# Fitting a nanobody to a cyanobacterial toxin

A lone tryptophan sits on a helix of this toxin from Cyanophyceae, amid a surface of aliphatic and acidic side chains. That surface was the binding site for a 120-residue nanobody.

Target sequence: MAAQRELSPQAQEDLIEIWSYIAQFSEEAADRIIDTIYQKADLLAQSPYMGKERSELHPSLRSFVIEKYVLFYRPIEENGIEVVRVLHGARDIEQLL

Starting nanobody: QVQLQESGGGLVQPGGSLRLSCAASGSLSSNYLMGWYRQTPGNQRELVATITSSGITVYADSLKGRFTISRENAENTVYLQMNSLKPEDTAIYYCKYGYFPRTFKLVSYWGQGTQVTVSS

Modelled complex:
């Protein structure tokens, strides 16, 4: 059974905002960053504890850096992850979580 | 399925204005992006402007603020106000509706297009 990778509602909005911001300069670049985020989320779903533990922010929360973005996720019991947020690394992450 | 209905195109003199509208119907997401693209013969579609369901707007870097995108909350309708129109704005303008479902697949729908012609 394949590992699951799901997006929270807020992560869905985060991806829309990331795509939209980059697409004003290049839609190809916007598509590439989304594809990169997807590939890393797939790897994390197969090894959910590979990211940095962030329990100081929320229980079970982990993070993984992807270029200029930080993917925040939590492991799912059966196999996989839920992506909670995808944020630009320069933002005030504590206020956004 | 999402269906898009564009309107508001037409013939206008240089310096004039047009307002395009696009109404979305069908199985709509609560987290979406809508926007406008344009295309001339022999070229790829280019982004004009987008607006998210949360109201965040993005404009193509090259358009220099002559166009404004807005959204009617209750109607699932977006508008493109085009001011100070130039002959180079002549194109077919397409509405786009896009969203990310709970998986990582961007799902996109396109309208049929509306012709804008700027000519003296």
């Amino acid at each position: 059974m394949a590992a699951q990778r799901e997006l929270s509602p807020q992560a869905q909005e985060d991806l829309i905002e990331i795509w939209s911001y980059i697409a004003q300069f290049s839609e190809e670049a916007a598509d590439r960053i989304i594809d990169t985020i997807y590939q890393k989320a797939d790897l994390l779903a197969q090894s959910p504890y590979m990211g940095k533990e962030r329990s100081e922010l929320h229980p079970s929360l982990r993070s993984f850096v992807i270029e200029k973005y930080v993917l925040f996720y939590r492991p799912i019991e059966e196999n996989g992850i839920e992506v909670v947020r995808v944020l630009h690394g320069a933002r005030d992450i504590e206020q956004l979580l | 399925q999402v269906q898009l209905q564009e309107s508001g195109g037409g013939l206008v003199q240089p310096g004039g204005s047009l307002r395009l509208s696009c109404a979305a119907s069908g199985s709509l997401s609560s987290n979406y992006l809508m926007g406008w693209y344009r295309q001339t013969p022999g070229n790829q579609r280019e982004l004009v402007a987008t607006i998210t369901s949360s109201g965040i707007t993005v404009y193509a870097d090259s358009l220099k603020g002559r166009f404004t995108i807005s959204r009617e909350n209750a109607e699932n309708t977006v508008y493109l106000q085009m001011n100070s129109l130039k002959p180079e704005d002549t194109a077919i303008y397409y509405c786009k509706y896009g969203y990310f479902p709970r998986t990582f697949k961007l799902v996109s729908y396109w309208g049929q297009g509306t012709q804008v012609t700027v000519s003296s």

Every structure here, and every gain, loss or tie, was computed rather than measured. Numbering runs sequentially along each chain, not by an antibody scheme. Substitutions always belong to the binder, and each trial was built on and compared with the baseline, the best design up to then.

## Trial 1: position 58

The first substitution, p.Val58Tyr, replaced a CDR2 valine lying against target Ser20 and Gln24. The mutant was classified as strongly affinity-enhancing in the prediction and became the baseline.

Tyrosine kept those contacts, reached target Tyr21 and hydrogen-bonded to target Glu17. Its ring probably covered more of the helix while delivering a hydroxyl to the carboxylate.

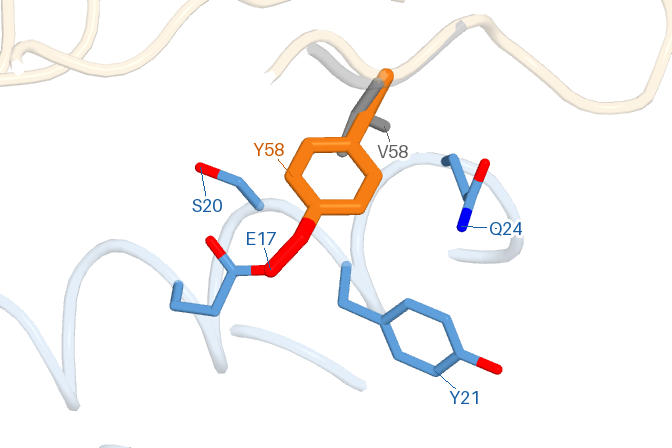
Binder p.Val58Tyr (old side chain gray, new orange) with target Glu17, Ser20, Tyr21 and Gln24 (blue). In every panel, a dashed line is a polar contact in that particular model; a bond that most other predictions lack is treated as absent in the text.

## Trial 2: position 56

Also in CDR2, p.Ile56Arg replaced a residue that only grazed target Glu17. In the model, this made the binder stickier, and it was carried forward.

Arginine lay against Glu17 and formed a salt bridge, plausibly suiting an acid better than a short hydrocarbon could.

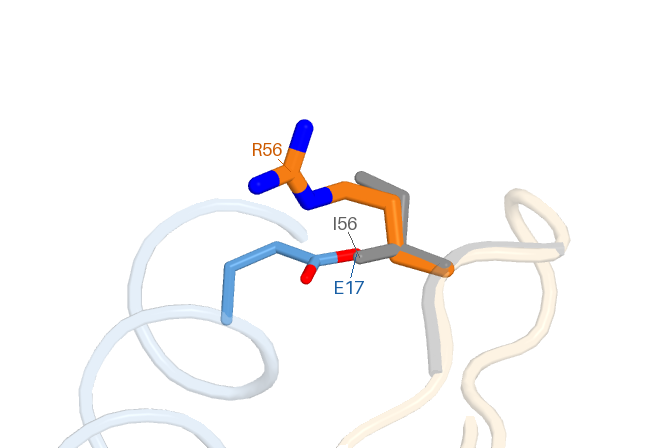
Binder p.Ile56Arg with target Glu17.

## Trial 3: position 31

In CDR1, p.Asn31Glu removed an asparagine that hydrogen-bonded to the target's Pro9 backbone and touched its Gln12 and Glu13. Predicted binding stayed put, as did the baseline.

Glutamate touched Pro9 and Glu13 without the hydrogen bond, suggesting that bond was dispensable.

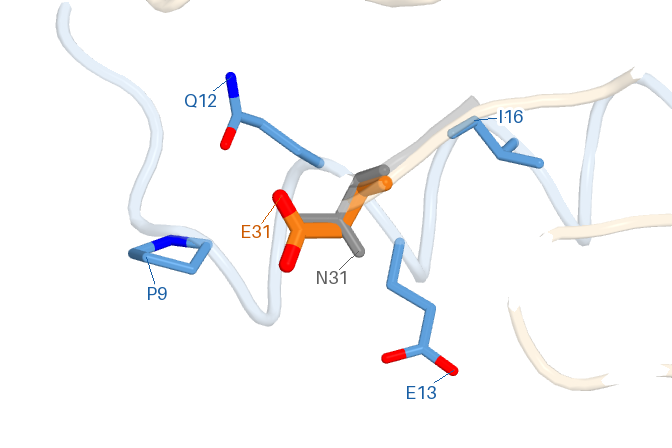
Binder p.Asn31Glu with target Pro9, Gln12, Glu13 and Ile16.

## Trial 4: positions 31, 100 and 102

With p.Asn31Leu/p.Phe100Trp/p.Arg102Met, the same asparagine changed alongside two CDR3 residues. Phe100 had nestled against target Leu15, Ile16 and Ile34, and Arg102 had salt-bridged target Glu6. The predicted classification was affinity-reducing, so the baseline stood.

Tryptophan reached target Trp19, but Leu31 lacked the hydrogen bond and Met102 the salt bridge. Binder Phe104 also left target Leu15 and Ile37, perhaps displaced by the larger ring, though no single cause was isolated.

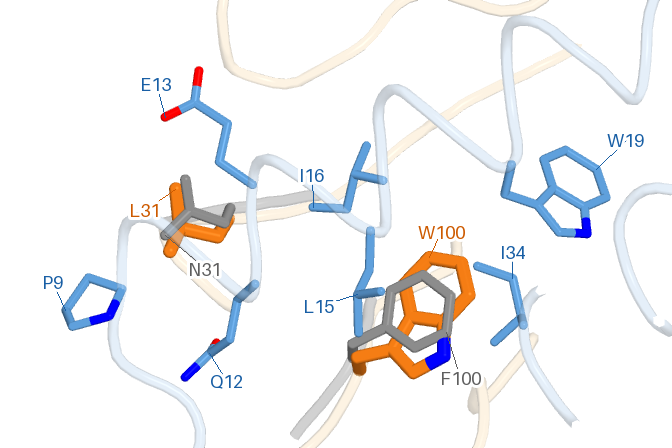
Binder p.Phe100Trp and p.Asn31Leu with target Pro9, Gln12, Glu13, Leu15, Ile16, Trp19 and Ile34.

## Trial 5: positions 99, 100 and 103

The CDR3 set p.Tyr99Thr/p.Phe100Pro/p.Thr103Ser altered Phe100 and two residues that merely brushed target Ile16 and Tyr38, respectively. The modelled binder became far less sticky and was dropped.

Proline touched target Gln12 and Ile16 but missed Leu15 and Ile34. Lacking a backbone NH and restricting the chain, it may have reshaped the loop: binder Arg102 lost its salt bridge and Phe104 lost some packing.

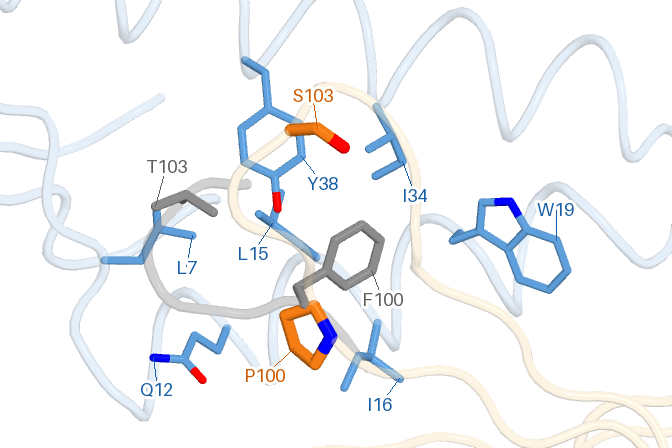
Binder p.Phe100Pro and p.Thr103Ser with target Leu7, Gln12, Leu15, Ile16, Trp19, Ile34 and Tyr38.

## Trial 6: positions 54, 58 and 104

Before p.Ser54Arg/p.Tyr58Leu/p.Phe104Tyr, CDR2's Ser54 and Tyr58 both hydrogen-bonded to target Glu17. CDR3's Phe104 sat among target Leu7, Leu15, Ile37, Tyr38, Ala41 and Val83. Predicted binding went down steeply, and the baseline held.

Arg54 salt-bridged target Glu13, but neither it nor Leu58 bonded to Glu17. Tyr104 only skimmed target Arg5 and Tyr38, possibly because the greasy pocket could not accommodate a hydroxyl.

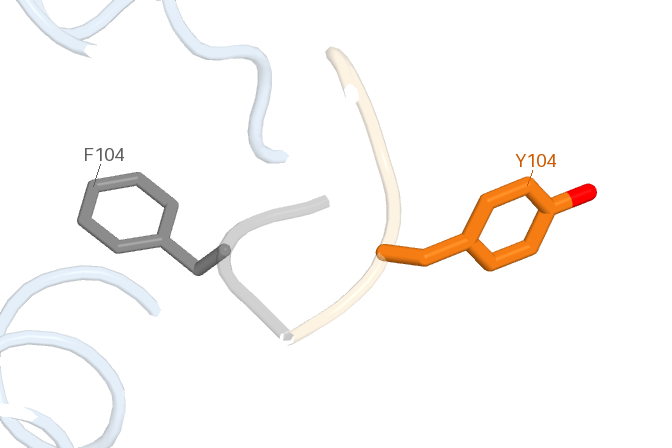
Binder p.Phe104Tyr, with the old binder laid onto the new pose and no target residue close enough to draw.

## Trial 7: positions 58, 59 and 99

In p.Tyr58Ile/p.Tyr59Leu/p.Tyr99Phe, three tyrosines were exchanged. The first bonded to target Glu17, the second bonded through backbone to target Gln24, and the third grazed target Ile16. The mutant was predicted to be strongly affinity-reducing and was discarded.

Ile58 missed target Glu17 and Tyr21, Leu59 lost the backbone bond, and Phe99 stayed peripheral. A loosened CDR2 was the likeliest explanation.

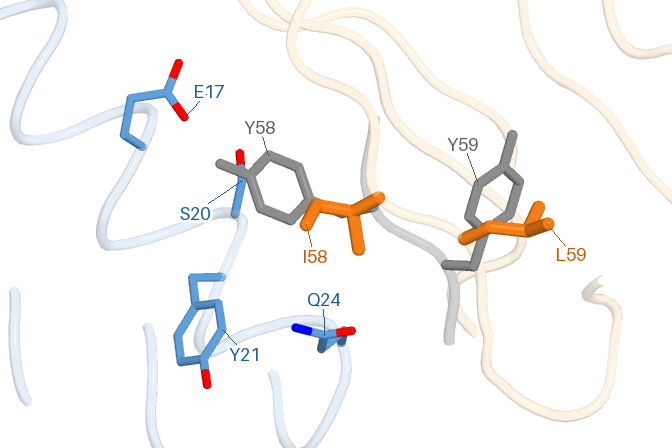
Binder p.Tyr58Ile and p.Tyr59Leu with target Glu17, Ser20, Tyr21 and Gln24.

## Trial 8: positions 31, 32 and 99

Next, p.Asn31His/p.Tyr32Ile/p.Tyr99Asp replaced the asparagine beside target Pro9 and two tyrosines in marginal contact with target Ile16. This rendered the binder much less sticky in the model, leaving the baseline unchanged.

His31 hydrogen-bonded to target Gln12, Ile32 stayed marginal and Asp99 had no lasting partner. The contacts did not explain so large a fall; the tyrosines may have supported the loops.

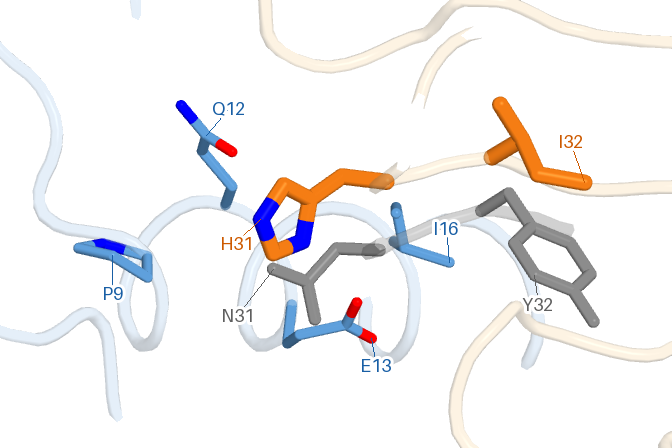
Binder p.Asn31His and p.Tyr32Ile with target Pro9, Gln12, Glu13 and Ile16.

## Trial 9: positions 56, 58 and 102

The set p.Arg56Lys/p.Tyr58Val/p.Arg102Lys changed two partners of target Glu17 and the arginine paired with target Glu6. Computed binding dropped sharply, and nothing was kept.

Lys56 preserved its salt bridge, whereas Lys102 made only a backbone bond to target Leu7. Val58 and the unchanged binder Thr52 both lost Glu17. Undoing trial 1 probably accounted for much of the damage.

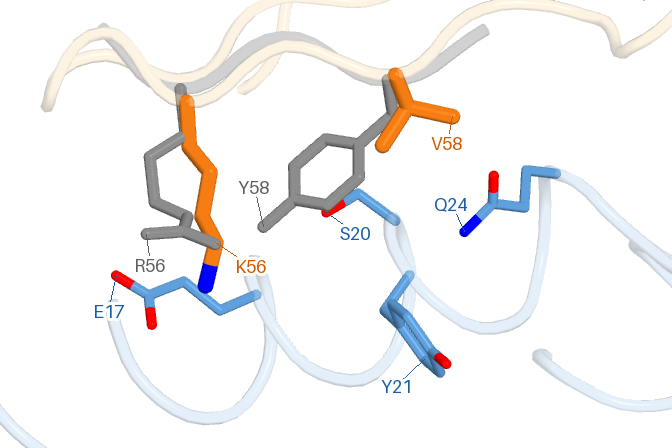
Binder p.Tyr58Val and p.Arg56Lys with target Glu17, Ser20, Tyr21 and Gln24.

## Trial 10: position 103

Alone, p.Thr103Gly removed a CDR3 side chain that scarcely met target Tyr38. Its predicted classification was affinity-neutral, and the baseline remained.

Glycine was equally peripheral, so threonine had apparently contributed little. Binder Phe100 lost a backbone bond to target Gln12 without evident cost.

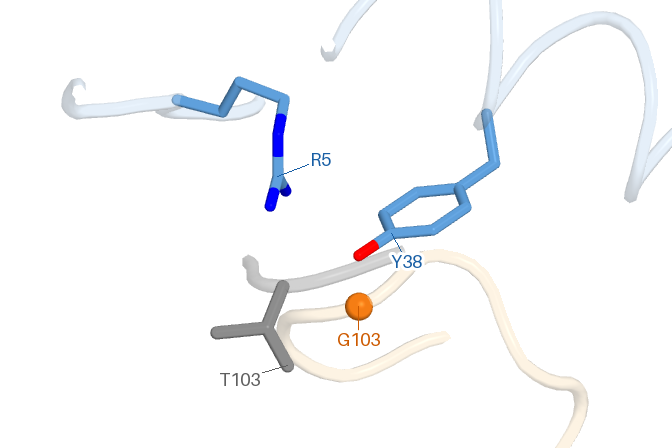
Binder p.Thr103Gly with target Arg5 and Tyr38.

## Trial 11: positions 31, 98 and 106

In p.Asn31Glu/p.Gly98Met/p.Leu106Met, the asparagine by target Pro9 changed with two CDR3 residues that brushed target Ile16 and Trp19, respectively. The modelled binder grew stickier, and all three substitutions entered the baseline.

Met98 settled against target Trp19, Met106 against target Asp31 and Ile34, and binder Lys96 salt-bridged target Glu27. Since binder Glu31 alone had been neutral, the flexible methionines plausibly helped by filling unused space, though neither was tried alone.

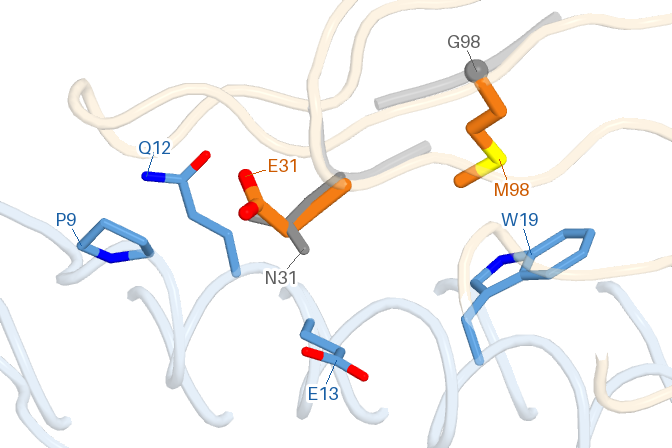
Binder p.Asn31Glu and p.Gly98Met with target Pro9, Gln12, Glu13 and Trp19.

## Trial 12: positions 31, 33 and 100

Before p.Glu31Phe/p.Leu33Ile/p.Phe100Tyr, Glu31 touched target Pro9, Gln12 and Glu13, while CDR1's Leu33 and CDR3's Phe100 both contacted target Ile16 and Trp19. Predicted binding went down, so the baseline stayed.

Phe31 and Ile33 kept the same partners, but Tyr100 lost Trp19, and binder Lys105 lost a backbone bond to target Tyr38. The added hydroxyl may have shifted CDR3.

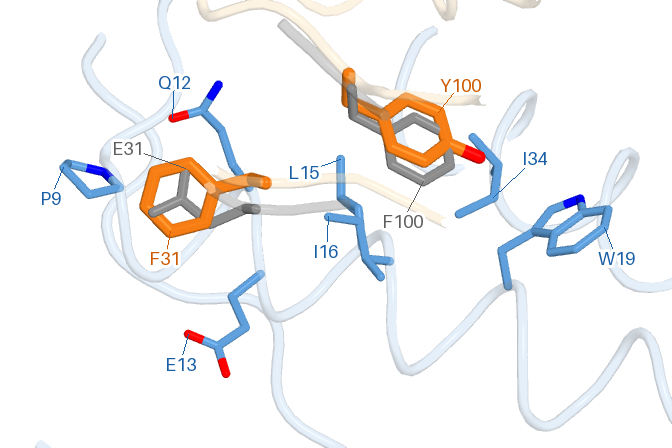
Binder p.Phe100Tyr and p.Glu31Phe with target Pro9, Gln12, Glu13, Leu15, Ile16, Trp19 and Ile34.

## Trial 13: position 103

On this baseline, p.Thr103Gly removed a threonine with no persistent target contact. The mutant was predicted to be affinity-neutral and was not adopted.

Glycine just grazed target Arg5, again suggesting that this position did little.

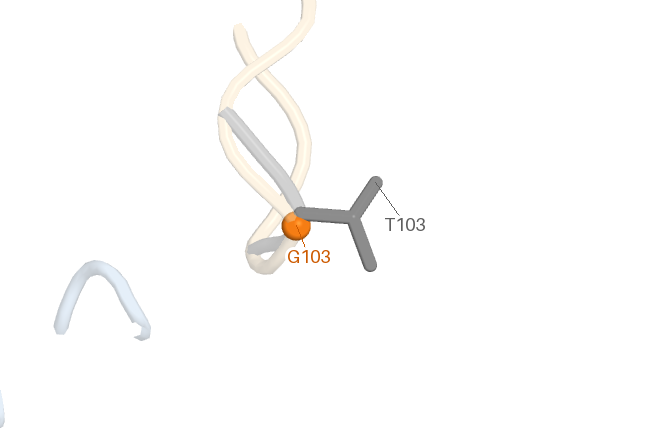
Binder p.Thr103Gly, with no target residue close enough to draw.

## Trial 14: positions 32, 58 and 98

With p.Tyr32Ser/p.Tyr58Val/p.Met98Gly, side chains shrank near target Ile16, Glu17 and Trp19, respectively. The model made this binder far less sticky, and it was set aside.

Ser32 remained marginal, Gly98 left Trp19, and Val58 lost target Glu17 and Tyr21. Binder Thr52 again let go of Glu17, hinting that the ring at 58 also steadied its neighbors.

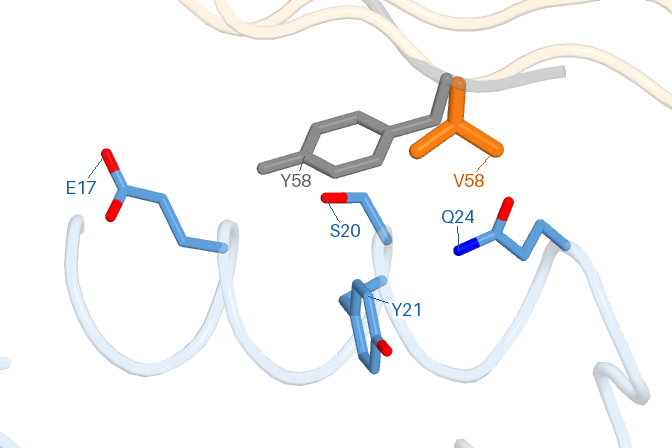
Binder p.Tyr58Val with target Glu17, Ser20, Tyr21 and Gln24.

## Trial 15: positions 32, 56 and 99

The set p.Tyr32Arg/p.Arg56Lys/p.Tyr99Pro replaced the two tyrosines skirting target Ile16 and the arginine bridging to target Glu17. Expected binding fell steeply, and the baseline held.

Lys56 kept the bridge, Arg32 stayed peripheral and Pro99 had no stable contact, while binder Thr52 lost Glu17. These changes explained the fall only partly; altered loop shape was another possibility.

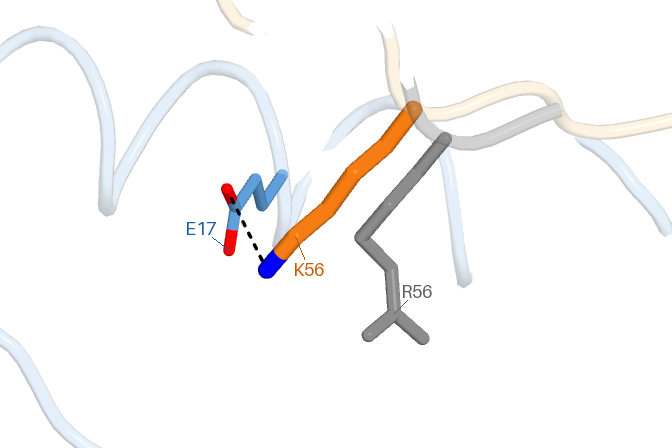
Binder p.Arg56Lys with target Glu17.

## Trial 16: position 102

By itself, p.Arg102Lys replaced an arginine that salt-bridged target Glu6 and bonded backbone to backbone with target Leu7. The prediction classed it as affinity-neutral, and arginine stayed.

Lysine kept only the backbone bond. The salt bridge therefore seemed expendable, and its loss was unlikely to explain trial 9.

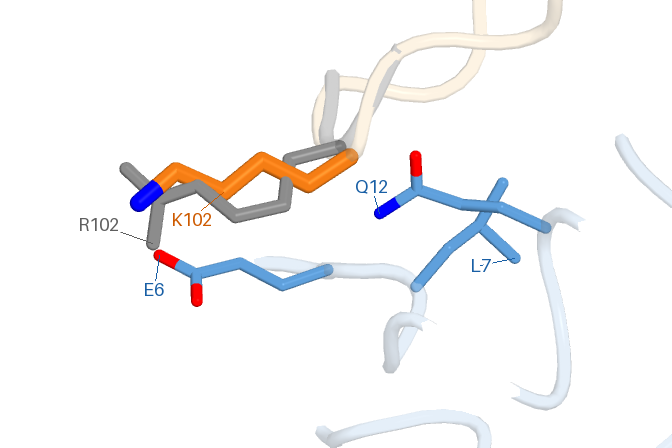
Binder p.Arg102Lys with target Glu6, Leu7 and Gln12.

## What the target wanted

The best design came from trial 11 and carried p.Asn31Glu/p.Ile56Arg/p.Val58Tyr/p.Gly98Met/p.Leu106Met. It was predicted to bind far better than the start, with a confidently modelled interface.

Final nanobody: QVQLQESGGGLVQPGGSLRLSCAASGSLSSEYLMGWYRQTPGNQRELVATITSSGRTYYADSLKGRFTISRENAENTVYLQMNSLKPEDTAIYYCKYMYFPRTFKMVSYWGQGTQVTVSS

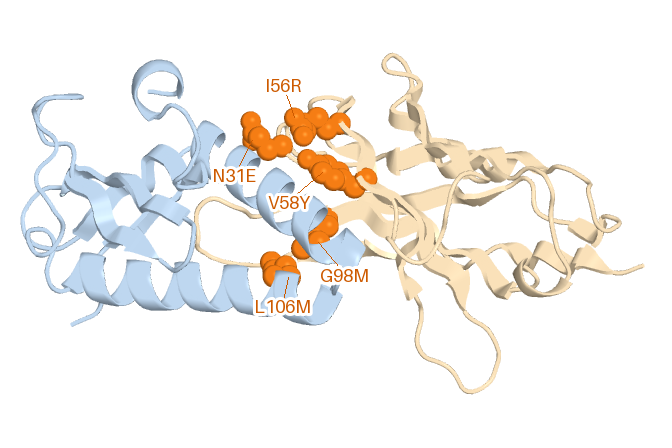
The final complex, with the target pale blue, the binder pale orange and the side chains differing from the start as orange spheres.

The predictions most clearly favored surrounding target Glu17 with polar partners: binder Tyr58, which also covered the helix, and Arg56, accompanied by Thr52 and Ser54. They also favored nonpolar packing, with binder Phe100 on target Leu15, Ile16, Trp19 and Ile34, Phe104 between target Leu7, Tyr38, Ala41 and Val83, and methionines at 98 and 106. Binder Leu33 on target Trp19, and Tyr37 and Lys96 at target Glu27, rounded out the main contacts.

Binder positions 31, 102 and 103 tolerated the single substitutions tried. The predictions disfavored aliphatic residues at 58 and every design that replaced Phe100, Phe104, Tyr32 or Tyr99. Those warnings all came from combined substitutions, so apart from Tyr58's demonstrated edge over valine in the model, they marked residues to keep without establishing what each was worth.